# Fitting a three-helix binder onto a methionine-rich helix end

Some binding sites offer a deep pocket. This one offers a shallow surface of methionines, which are greasy and flexible, bordered by lysines and by stretches of exposed backbone. A binder has to cover the greasy part closely, satisfy the polar backbone groups beside it, and avoid burying charge where nothing can answer it.

The target is a bacterial SCP2 domain-containing protein. The binder is an 85-residue minibinder that meets it with three helices. The structures and effects described here are all computed, plausible but never checked by experiment.

Target sequence: MTAQQIFQEKITERLKERADKILAINSIYEFKVTGEASGDSIWTLDLTQPGGKISQGSGGQAKCTVTISVNDLSDIVEKKLNPQMAFMSGKLKVVGDMGLALKLGNIL

Starting binder sequence: DEEEKMLLENIEELLKDEEAIENSIKNYPIQKKEKKEEQKKAEEAKEEGDEEKLEEIEELIALFAEFLDNFDVVYEKIKEERKKQ

Folding the sequences together gives this model.
């Protein structure tokens, strides 16, 4: 899957399914997705709005930044890779608030 | 069950990957230390009588505890694998 498909299709669907849990998080995440032939991309996941908002690019306001390859992120959304295992093994890197990273695992 | 099966498969793959093992060994004590620091903050909030702050810290501690339960399993398997060498 491409980063755009992952965010616009899979993560979007998850946000709709878990709308009540998303407002409780009330925070902004930034994803740096690596490993695509078109180059790295940045995605903002804004959970401060009802239903959440996904946009491409950095708003500079994220308290938790996640770096992960497109292949590993695809494996996570396809339920082939546990997000906590990805973090433990270094496939998923977190900069910023680790508590927010733990809450994010409950959504994906 | 499907989630548990995936977790076990992920653990087996991790144990075959030296870089993943090294990252796990590095990350495990860091996360345990972060939980201990939150526990200390909870004690301070309790002494100050700040019940709202205490509740927020205790929720975070619970998230760390749940995460570390899984991490404990992984870390013990790494130690067992290293004894075979």
């Amino acid at each position: 899957m491409t980063a755009q498909q992952i965010f616009q299709e899979k993560i979007t669907e998850r946000l709709k399914e878990r709308a009540d849990k998303i407002l409780a998080i009330n925070s902004i995440y930034e994803f740096k997705v690596t490993g695509e032939a078109s180059g790295d991309s940045i995605w903002t996941l804004d959970l401060t709005q009802p239903g959440g908002k996904i946009s491409q690019g950095s708003g500079g306001q994220a308290k938790c930044t996640v770096t992960i390859s497109v292949n590993d992120l695809s494996d996570i959304v396809e339920k082939k890779l546990n997000p906590q295992m990805a973090f433990m093994s270094g496939k998923l890197k977190v900069v910023g608030d680790m508590g927010l990273a733990l809450k994010l695992g409950n959504i994906l | 069950d499907e989630e548990e099966k995936m977790l076990l498969e992920n653990i087996e793959e991790l144990l075959k990957d030296e870089e993943a093992i090294e990252n796990s060994i590095k990350n495990y004590p860091i996360q345990k230390k972060e939980k201990k620091e939150e526990q200390k903050k909870a004690e301070e909030a309790k002494e100050e009588g700040d019940e709202e702050k205490l509740e927020e810290i205790e929720e975070l501690i619970a998230l760390f505890a749940e995460f570390l339960d899984n991490f404990d399993v992984v870390y013990e398997k790494i130690k067992e694998e290293r004894k075979k060498q």

In the starting model, binder helix 1 runs along target residues Lys79 to Met85, with Met6, Leu7, Asn10, Ile11 and Leu14 facing it. Helix 2 passes Phe87 to Gly90, using Ala20, Asn23, Ser24, Asn27 and Gln31. Helix 3 covers the methionines and reaches target Leu102 and Lys103 through Leu60, Leu63, Phe64, Phe67, Phe71 and Val74, while Asn70 hydrogen-bonds to Gln84. Each mutant below was compared with the incumbent, the best design so far, and replaced it only if predicted to be better.

## Helix 2 beside Ser89

The first mutant put tyrosine in place of both Glu19 and Ala20, and was predicted to bind far worse than the incumbent. Ala20 of the binder had rested against target Ser89, with Glu19 at the margin of the same residue. The model found no reliable pose for the mutant, so its contacts cannot be read. Two bulky rings were probably too large for this close approach.

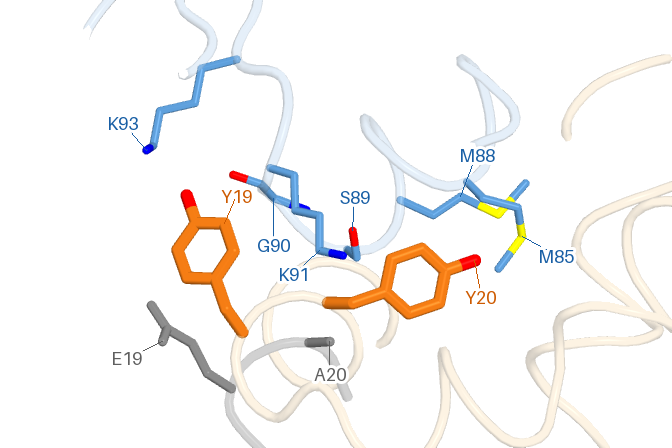
Tyrosine (orange) in place of Glu19 and Ala20 (gray), laid onto the earlier design's pose, near target Met88, Ser89 and Gly90 (blue). Dashes in these pictures mark polar contacts in a single prediction; a bond that most other predictions lack is treated as absent in the text.

Next came phenylalanine in place of Ala20 alone. The model's output was strongly impaired binding to the target. Again no dependable pose emerged to replace alanine's contact with Ser89. With Glu19 untouched, the added size at position 20 is the likely problem.

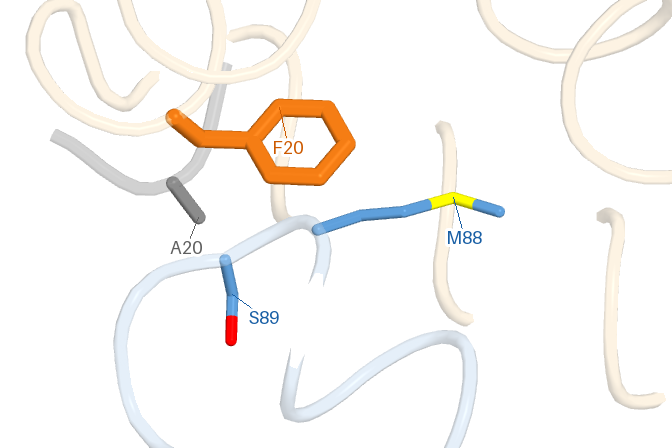
Phenylalanine in place of Ala20, with target Met88 and Ser89.

The third mutant combined lysine in place of Ala20 with glutamate in place of Leu60. Its predicted affinity turned out much lower. Leu60, on helix 3, had touched target Gly99. Both replacements bring charge to places held by small or greasy side chains, a plausible cause, but the pair cannot be separated and the pose was unreliable.

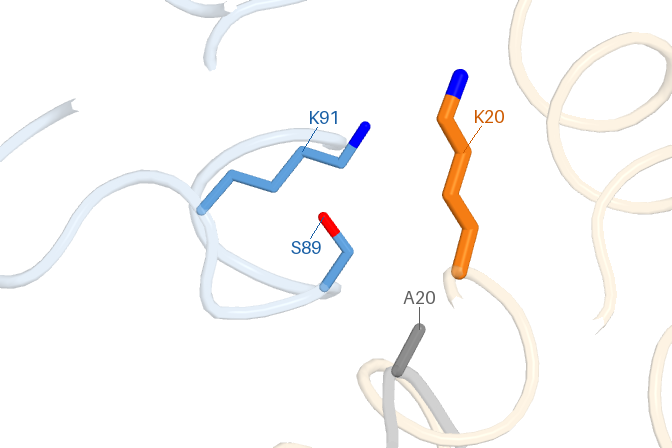
Lysine in place of Ala20, with target Ser89 and Lys91.

## Helices 1 and 3 around Met85 and Met88

Phenylalanine in place of Val74 was scored next, and the predicted verdict was a loss. Valine had touched target Met85 and Met88; the larger ring kept only Met85. Ser24's backbone hydrogen bond with Met88 also disappeared, as did Gln31's contact with Met98. A new salt bridge between binder Asp17 and target Lys91 did not make up for this. The ring was probably too bulky for the space.

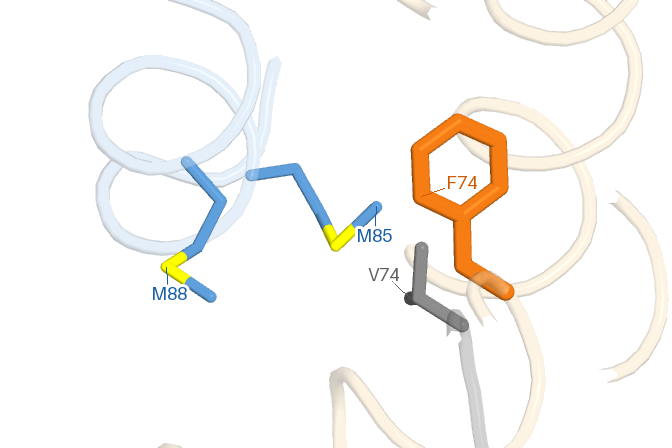
Phenylalanine in place of Val74, with target Met85 and Met88.

Applied together, methionine in place of Leu7 and aspartate in place of Phe71 were predicted to be highly detrimental to binding. Met7 kept leucine's contact with Asn82 but lost the one with Met85, while Asp71 had no lasting contact where phenylalanine had covered Met88. An acid suits a methionine surface poorly, which may explain much of the damage, though the two replacements were not tested apart.

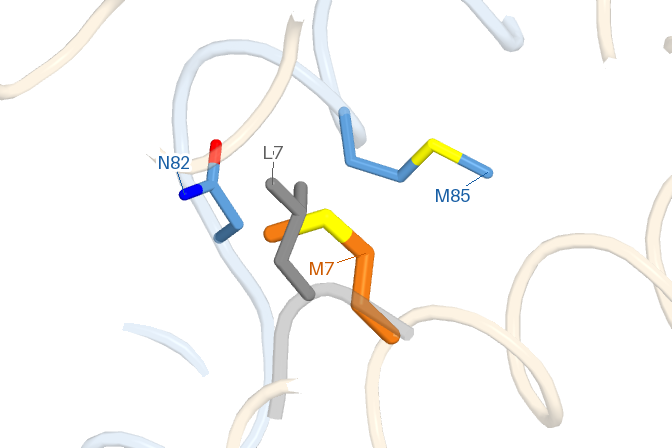
Methionine in place of Leu7, with target Asn82 and Met85.

Another double mutant carried valine in place of Ala20 and glycine in place of Phe71. Against the incumbent, it was predicted to be far worse. With no trustworthy pose, only the starting contacts are informative: Ala20 on Ser89 and Phe71 on Met88. Glycine removes the whole greasy side chain at 71, a likely cost, but valine's share is unknown.

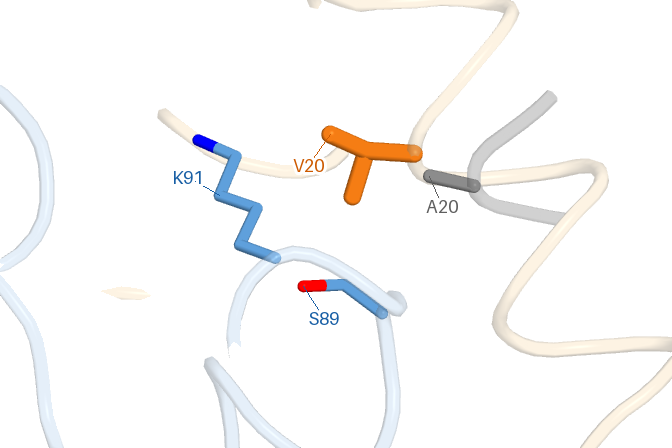
Valine in place of Ala20, with target Ser89 and Lys91.

For phenylalanine in place of Leu14, the model's output was impaired binding to the target. The new ring still touched Met85 and Ser89, just as leucine had. What vanished was the hydrogen bond from the side chain of Ser24 to the backbone of Met88. The larger ring may have disturbed the neighboring fit.

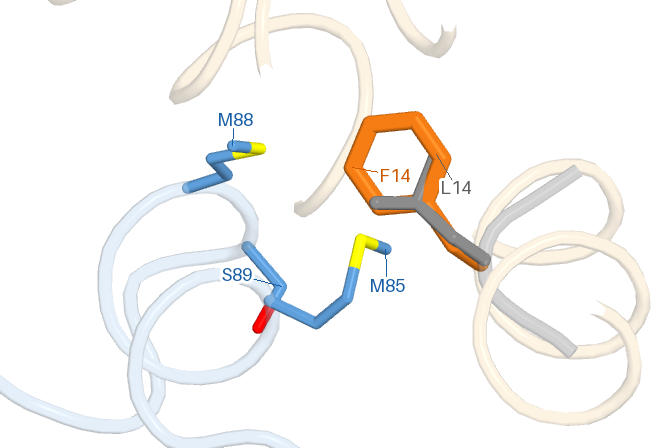
Phenylalanine in place of Leu14, with target Met85, Met88 and Ser89.

Serine in place of Leu14 was then paired with isoleucine in place of Phe67, and predicted affinity turned out much lower. Phe67 had been the broadest contact on helix 3, touching Gln84, Phe87, Met88, Met98 and Leu102. Both replacements shrink greasy side chains, and serine is polar as well. Lost coverage is the likely reason, but the mutant had no reliable pose and the shares cannot be divided.

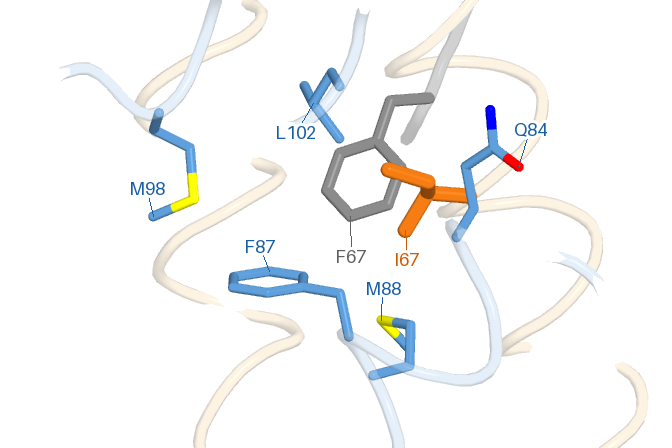
Isoleucine in place of Phe67, with target Gln84, Phe87, Met88, Met98 and Leu102.

Glutamate in place of both Asn10 and Val74 was scored next, and the predicted verdict was a large loss. The side chain of Asn10 had hydrogen-bonded to the backbone of Lys80 and Asn82 while also touching Leu81 and Met85. No clear pose replaced that arrangement. Placing two negative charges beside Met85 was probably unfavorable, though either could dominate.

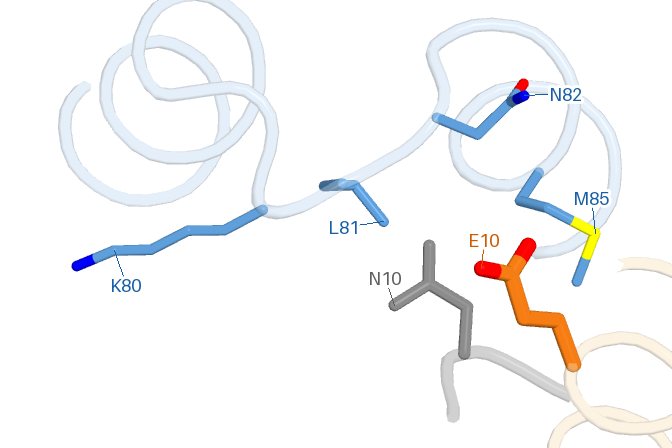
Glutamate in place of Asn10, with target Lys80, Leu81, Asn82 and Met85.

## Helix 2 and the target backbone

Applied to this binder, alanine in place of Asn23 together with lysine in place of Glu34 was predicted to be detrimental to binding. Ala23 still touched Ser89 but gave up the side-chain hydrogen bond to that residue's backbone, along with contact to Gly90. Lys34 stayed at the fringe of Met98, as glutamate had. The missing hydrogen bond is a reasonable suspect, but the lysine was never isolated.

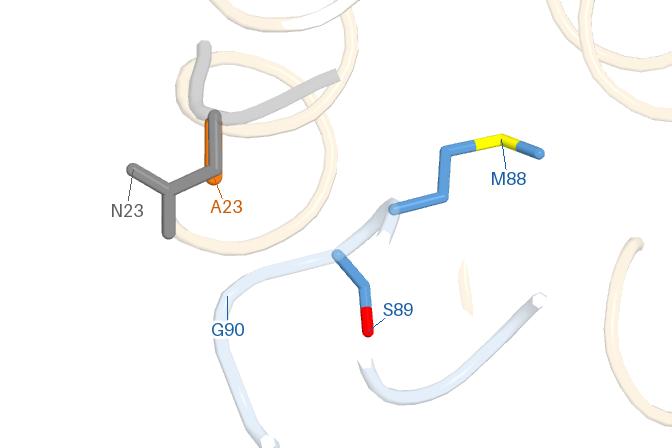
Alanine in place of Asn23, with target Met88, Ser89 and Gly90.

## Back to the methionines

Valine in place of Phe71 gave a mutant predicted to be far worse than the incumbent. Valine still reached Met88, and Ser24 gained contact there, while Val74 lost its own. Contacts alone do not account for so large a drop. The smaller side chain probably covers the methionine less fully.

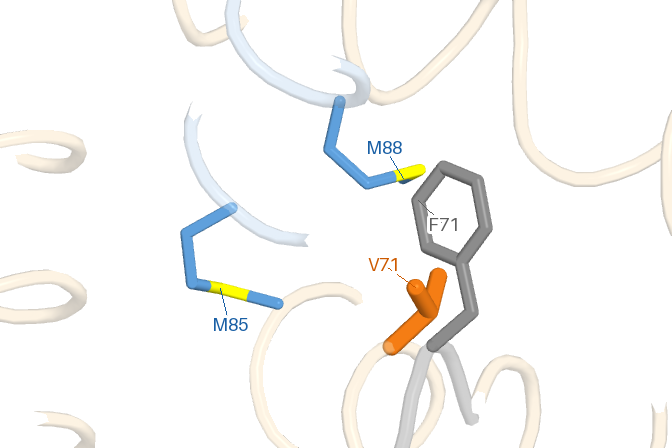
Valine in place of Phe71, with target Met85 and Met88.

For phenylalanine in place of Leu7, the model's output was improved binding to the target. The ring kept leucine's contact with Met85 but gave up Asn82, and Leu14 lost touch with Ser89. The contact list therefore does not explain the gain; an aromatic ring against a methionine is a favorable pairing and may contribute. Phe7 was carried forward into the new incumbent.

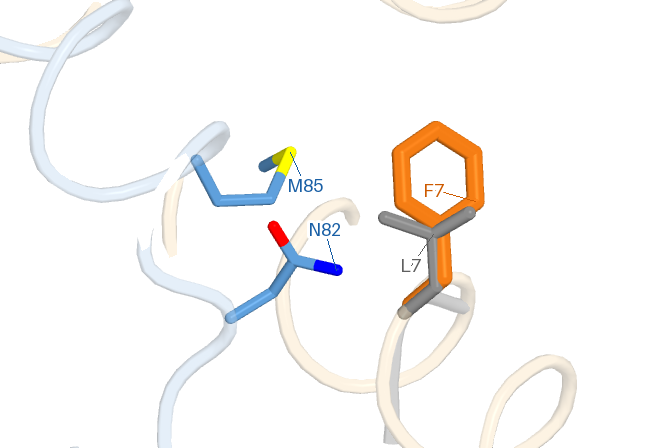
Phenylalanine in place of Leu7, with target Asn82 and Met85.

## From Phe87 round to Lys103

With isoleucine in place of Gln31, predicted affinity turned out essentially unchanged. Isoleucine touched Phe87 and Met98, as glutamine had. Asn27 gained contact with Phe87 and Phe64 with Gly99, but binder Leu63 lost target Leu102 and Lys103. These shifts may have offset one another. The incumbent kept Gln31.

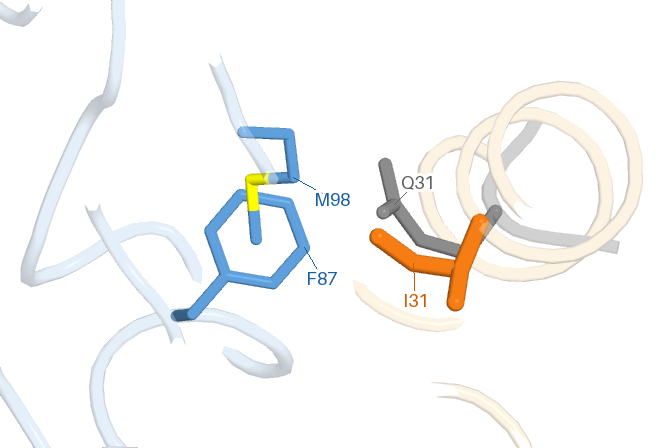
Isoleucine in place of Gln31, with target Phe87 and Met98.

Methionine in place of Phe71 was scored next, and the predicted verdict was neutral. Met71 reached Gln84, Met85 and Met88, more than phenylalanine had, and a salt bridge formed between binder Glu59 and target Lys103. Against that, Ile11, Ala20 and Leu60 each lost a contact. Methionine is long and greasy enough to stand in here, it seems. Phe71 stayed.

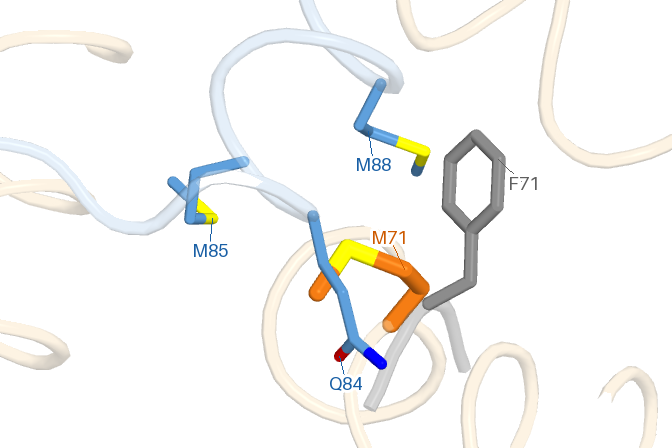
Methionine in place of Phe71, with target Gln84, Met85 and Met88.

Applied to the incumbent, glutamate in place of Ile11 was predicted to be detrimental to binding. Isoleucine had sat against Met85; glutamate only grazed it. Val74 lost both its methionine contacts, and the hydrogen bond between Asn70 and Gln84 went too. A charged group next to a greasy methionine is the likely fault.

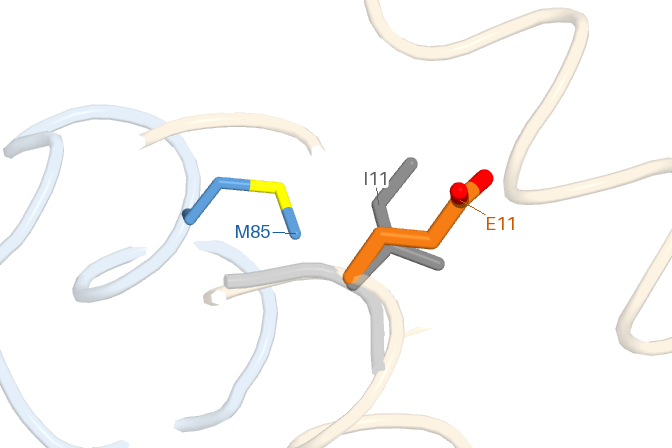
Glutamate in place of Ile11, with target Met85.

The next mutant joined isoleucine in place of Gln31 with methionine in place of Leu63. It was predicted to be better than the incumbent. Met63 touched target Leu102 and Lys103, as leucine had, and Ile31 kept Phe87 and Met98. Since Ile31 alone had been neutral, Met63 appears to matter, either by itself or through the combination; the contacts do not say which. Both replacements were carried forward alongside Phe7.

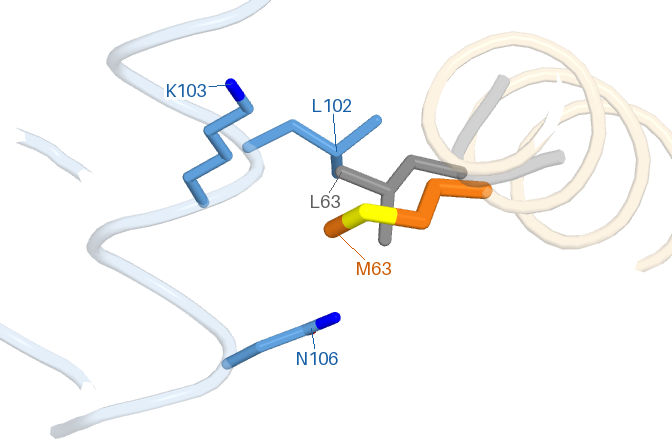
Methionine in place of Leu63, with target Leu102, Lys103 and Asn106.

## The rim, Ser89 and Phe87

For serine in place of Glu3, the model's output was unaltered binding to the target. Neither side chain made a lasting contact, which fits a position at the rim of helix 1. Glu3 was kept.

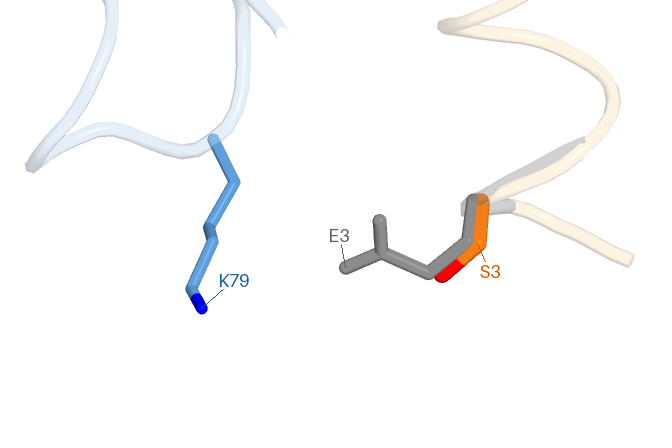
Serine in place of Glu3, with target Lys79.

Phenylalanine in place of Ala20 was then tried again, now on the updated incumbent. Predicted affinity turned out much lower. This time the pose was readable: Phe20 touched both Met88 and Ser89, yet Met6 on helix 1 lost Lys79, Lys80 and Leu81. The bulk of the ring probably cost more in overall fit than its extra contact returned.

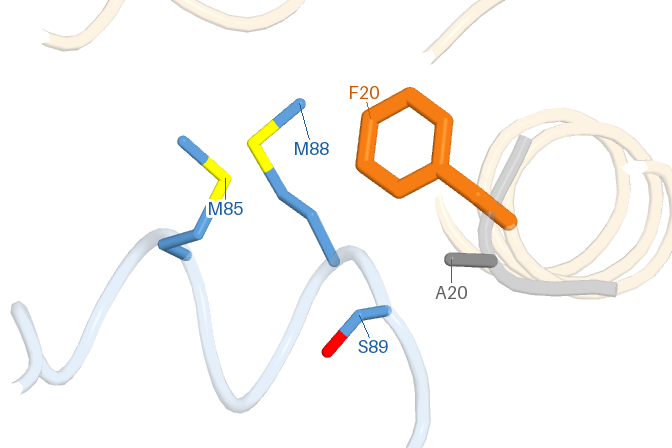
Phenylalanine in place of Ala20 on the updated design, with target Met85, Met88 and Ser89.

Leucine in place of Ile31 was scored, and the predicted verdict was a loss. Leucine held no lasting contact, whereas isoleucine had touched Phe87 and Met98. The two side chains are similarly greasy and equal in size, so shape is the likely difference.

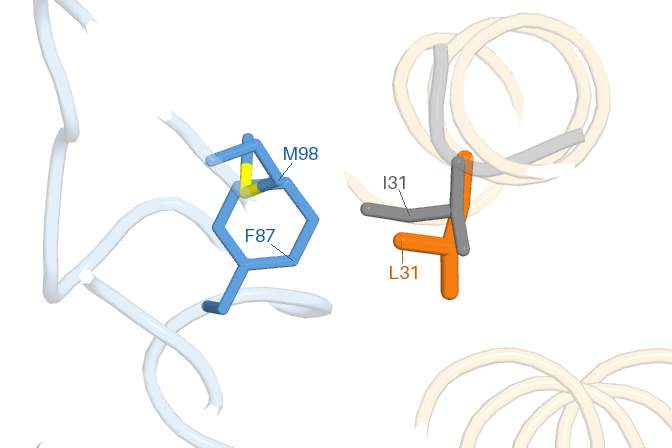
Leucine in place of Ile31, with target Phe87 and Met98.

## The overall best design

The best design carries Phe7, Ile31 and Met63, and is predicted to bind far better than the starting one.

Final binder sequence: DEEEKMFLENIEELLKDEEAIENSIKNYPIIKKEKKEEQKKAEEAKEEGDEEKLEEIEELIAMFAEFLDNFDVVYEKIKEERKKQ

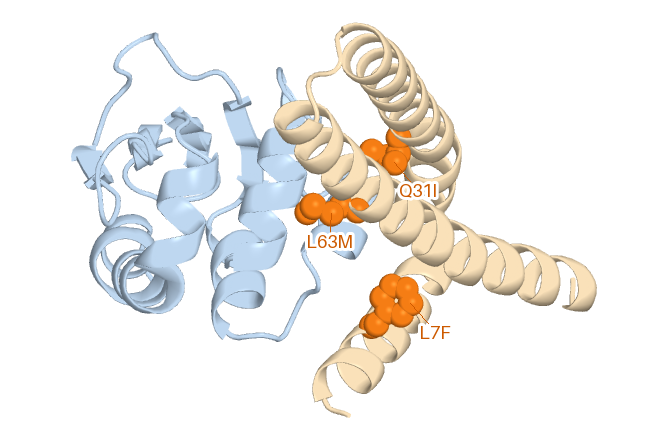
The whole final complex, with the target pale blue, the binder pale orange and the side chains that differ from the start as orange spheres.

## What this target wants from a binder

The predictions favor greasy side chains of the right size over Met85 and Met88. Phenylalanine suits position 7. Position 71 needs a large greasy side chain: phenylalanine and methionine were equivalent, and valine was far too little. Positions 11, 14 and 74 favor their original isoleucine, leucine and valine; glutamate at 11 and phenylalanine at 14 or 74 each weakened the prediction.

Beside Ser89, position 20 should stay alanine. Phenylalanine failed there on two backgrounds, and every other replacement tried, always with a partner, did badly too. Near Phe87 and Met98, position 31 accepts glutamine or isoleucine but not leucine, and isoleucine works well with methionine at 63.

Asn10 and Asn23 are worth keeping for their hydrogen bonds to the target's backbone, and Phe67 for its broad coverage, though each was tested only alongside another replacement. The things to avoid are charge against the methionines, bulk beside Ser89, and counting on a new salt bridge to rescue a poorer fit.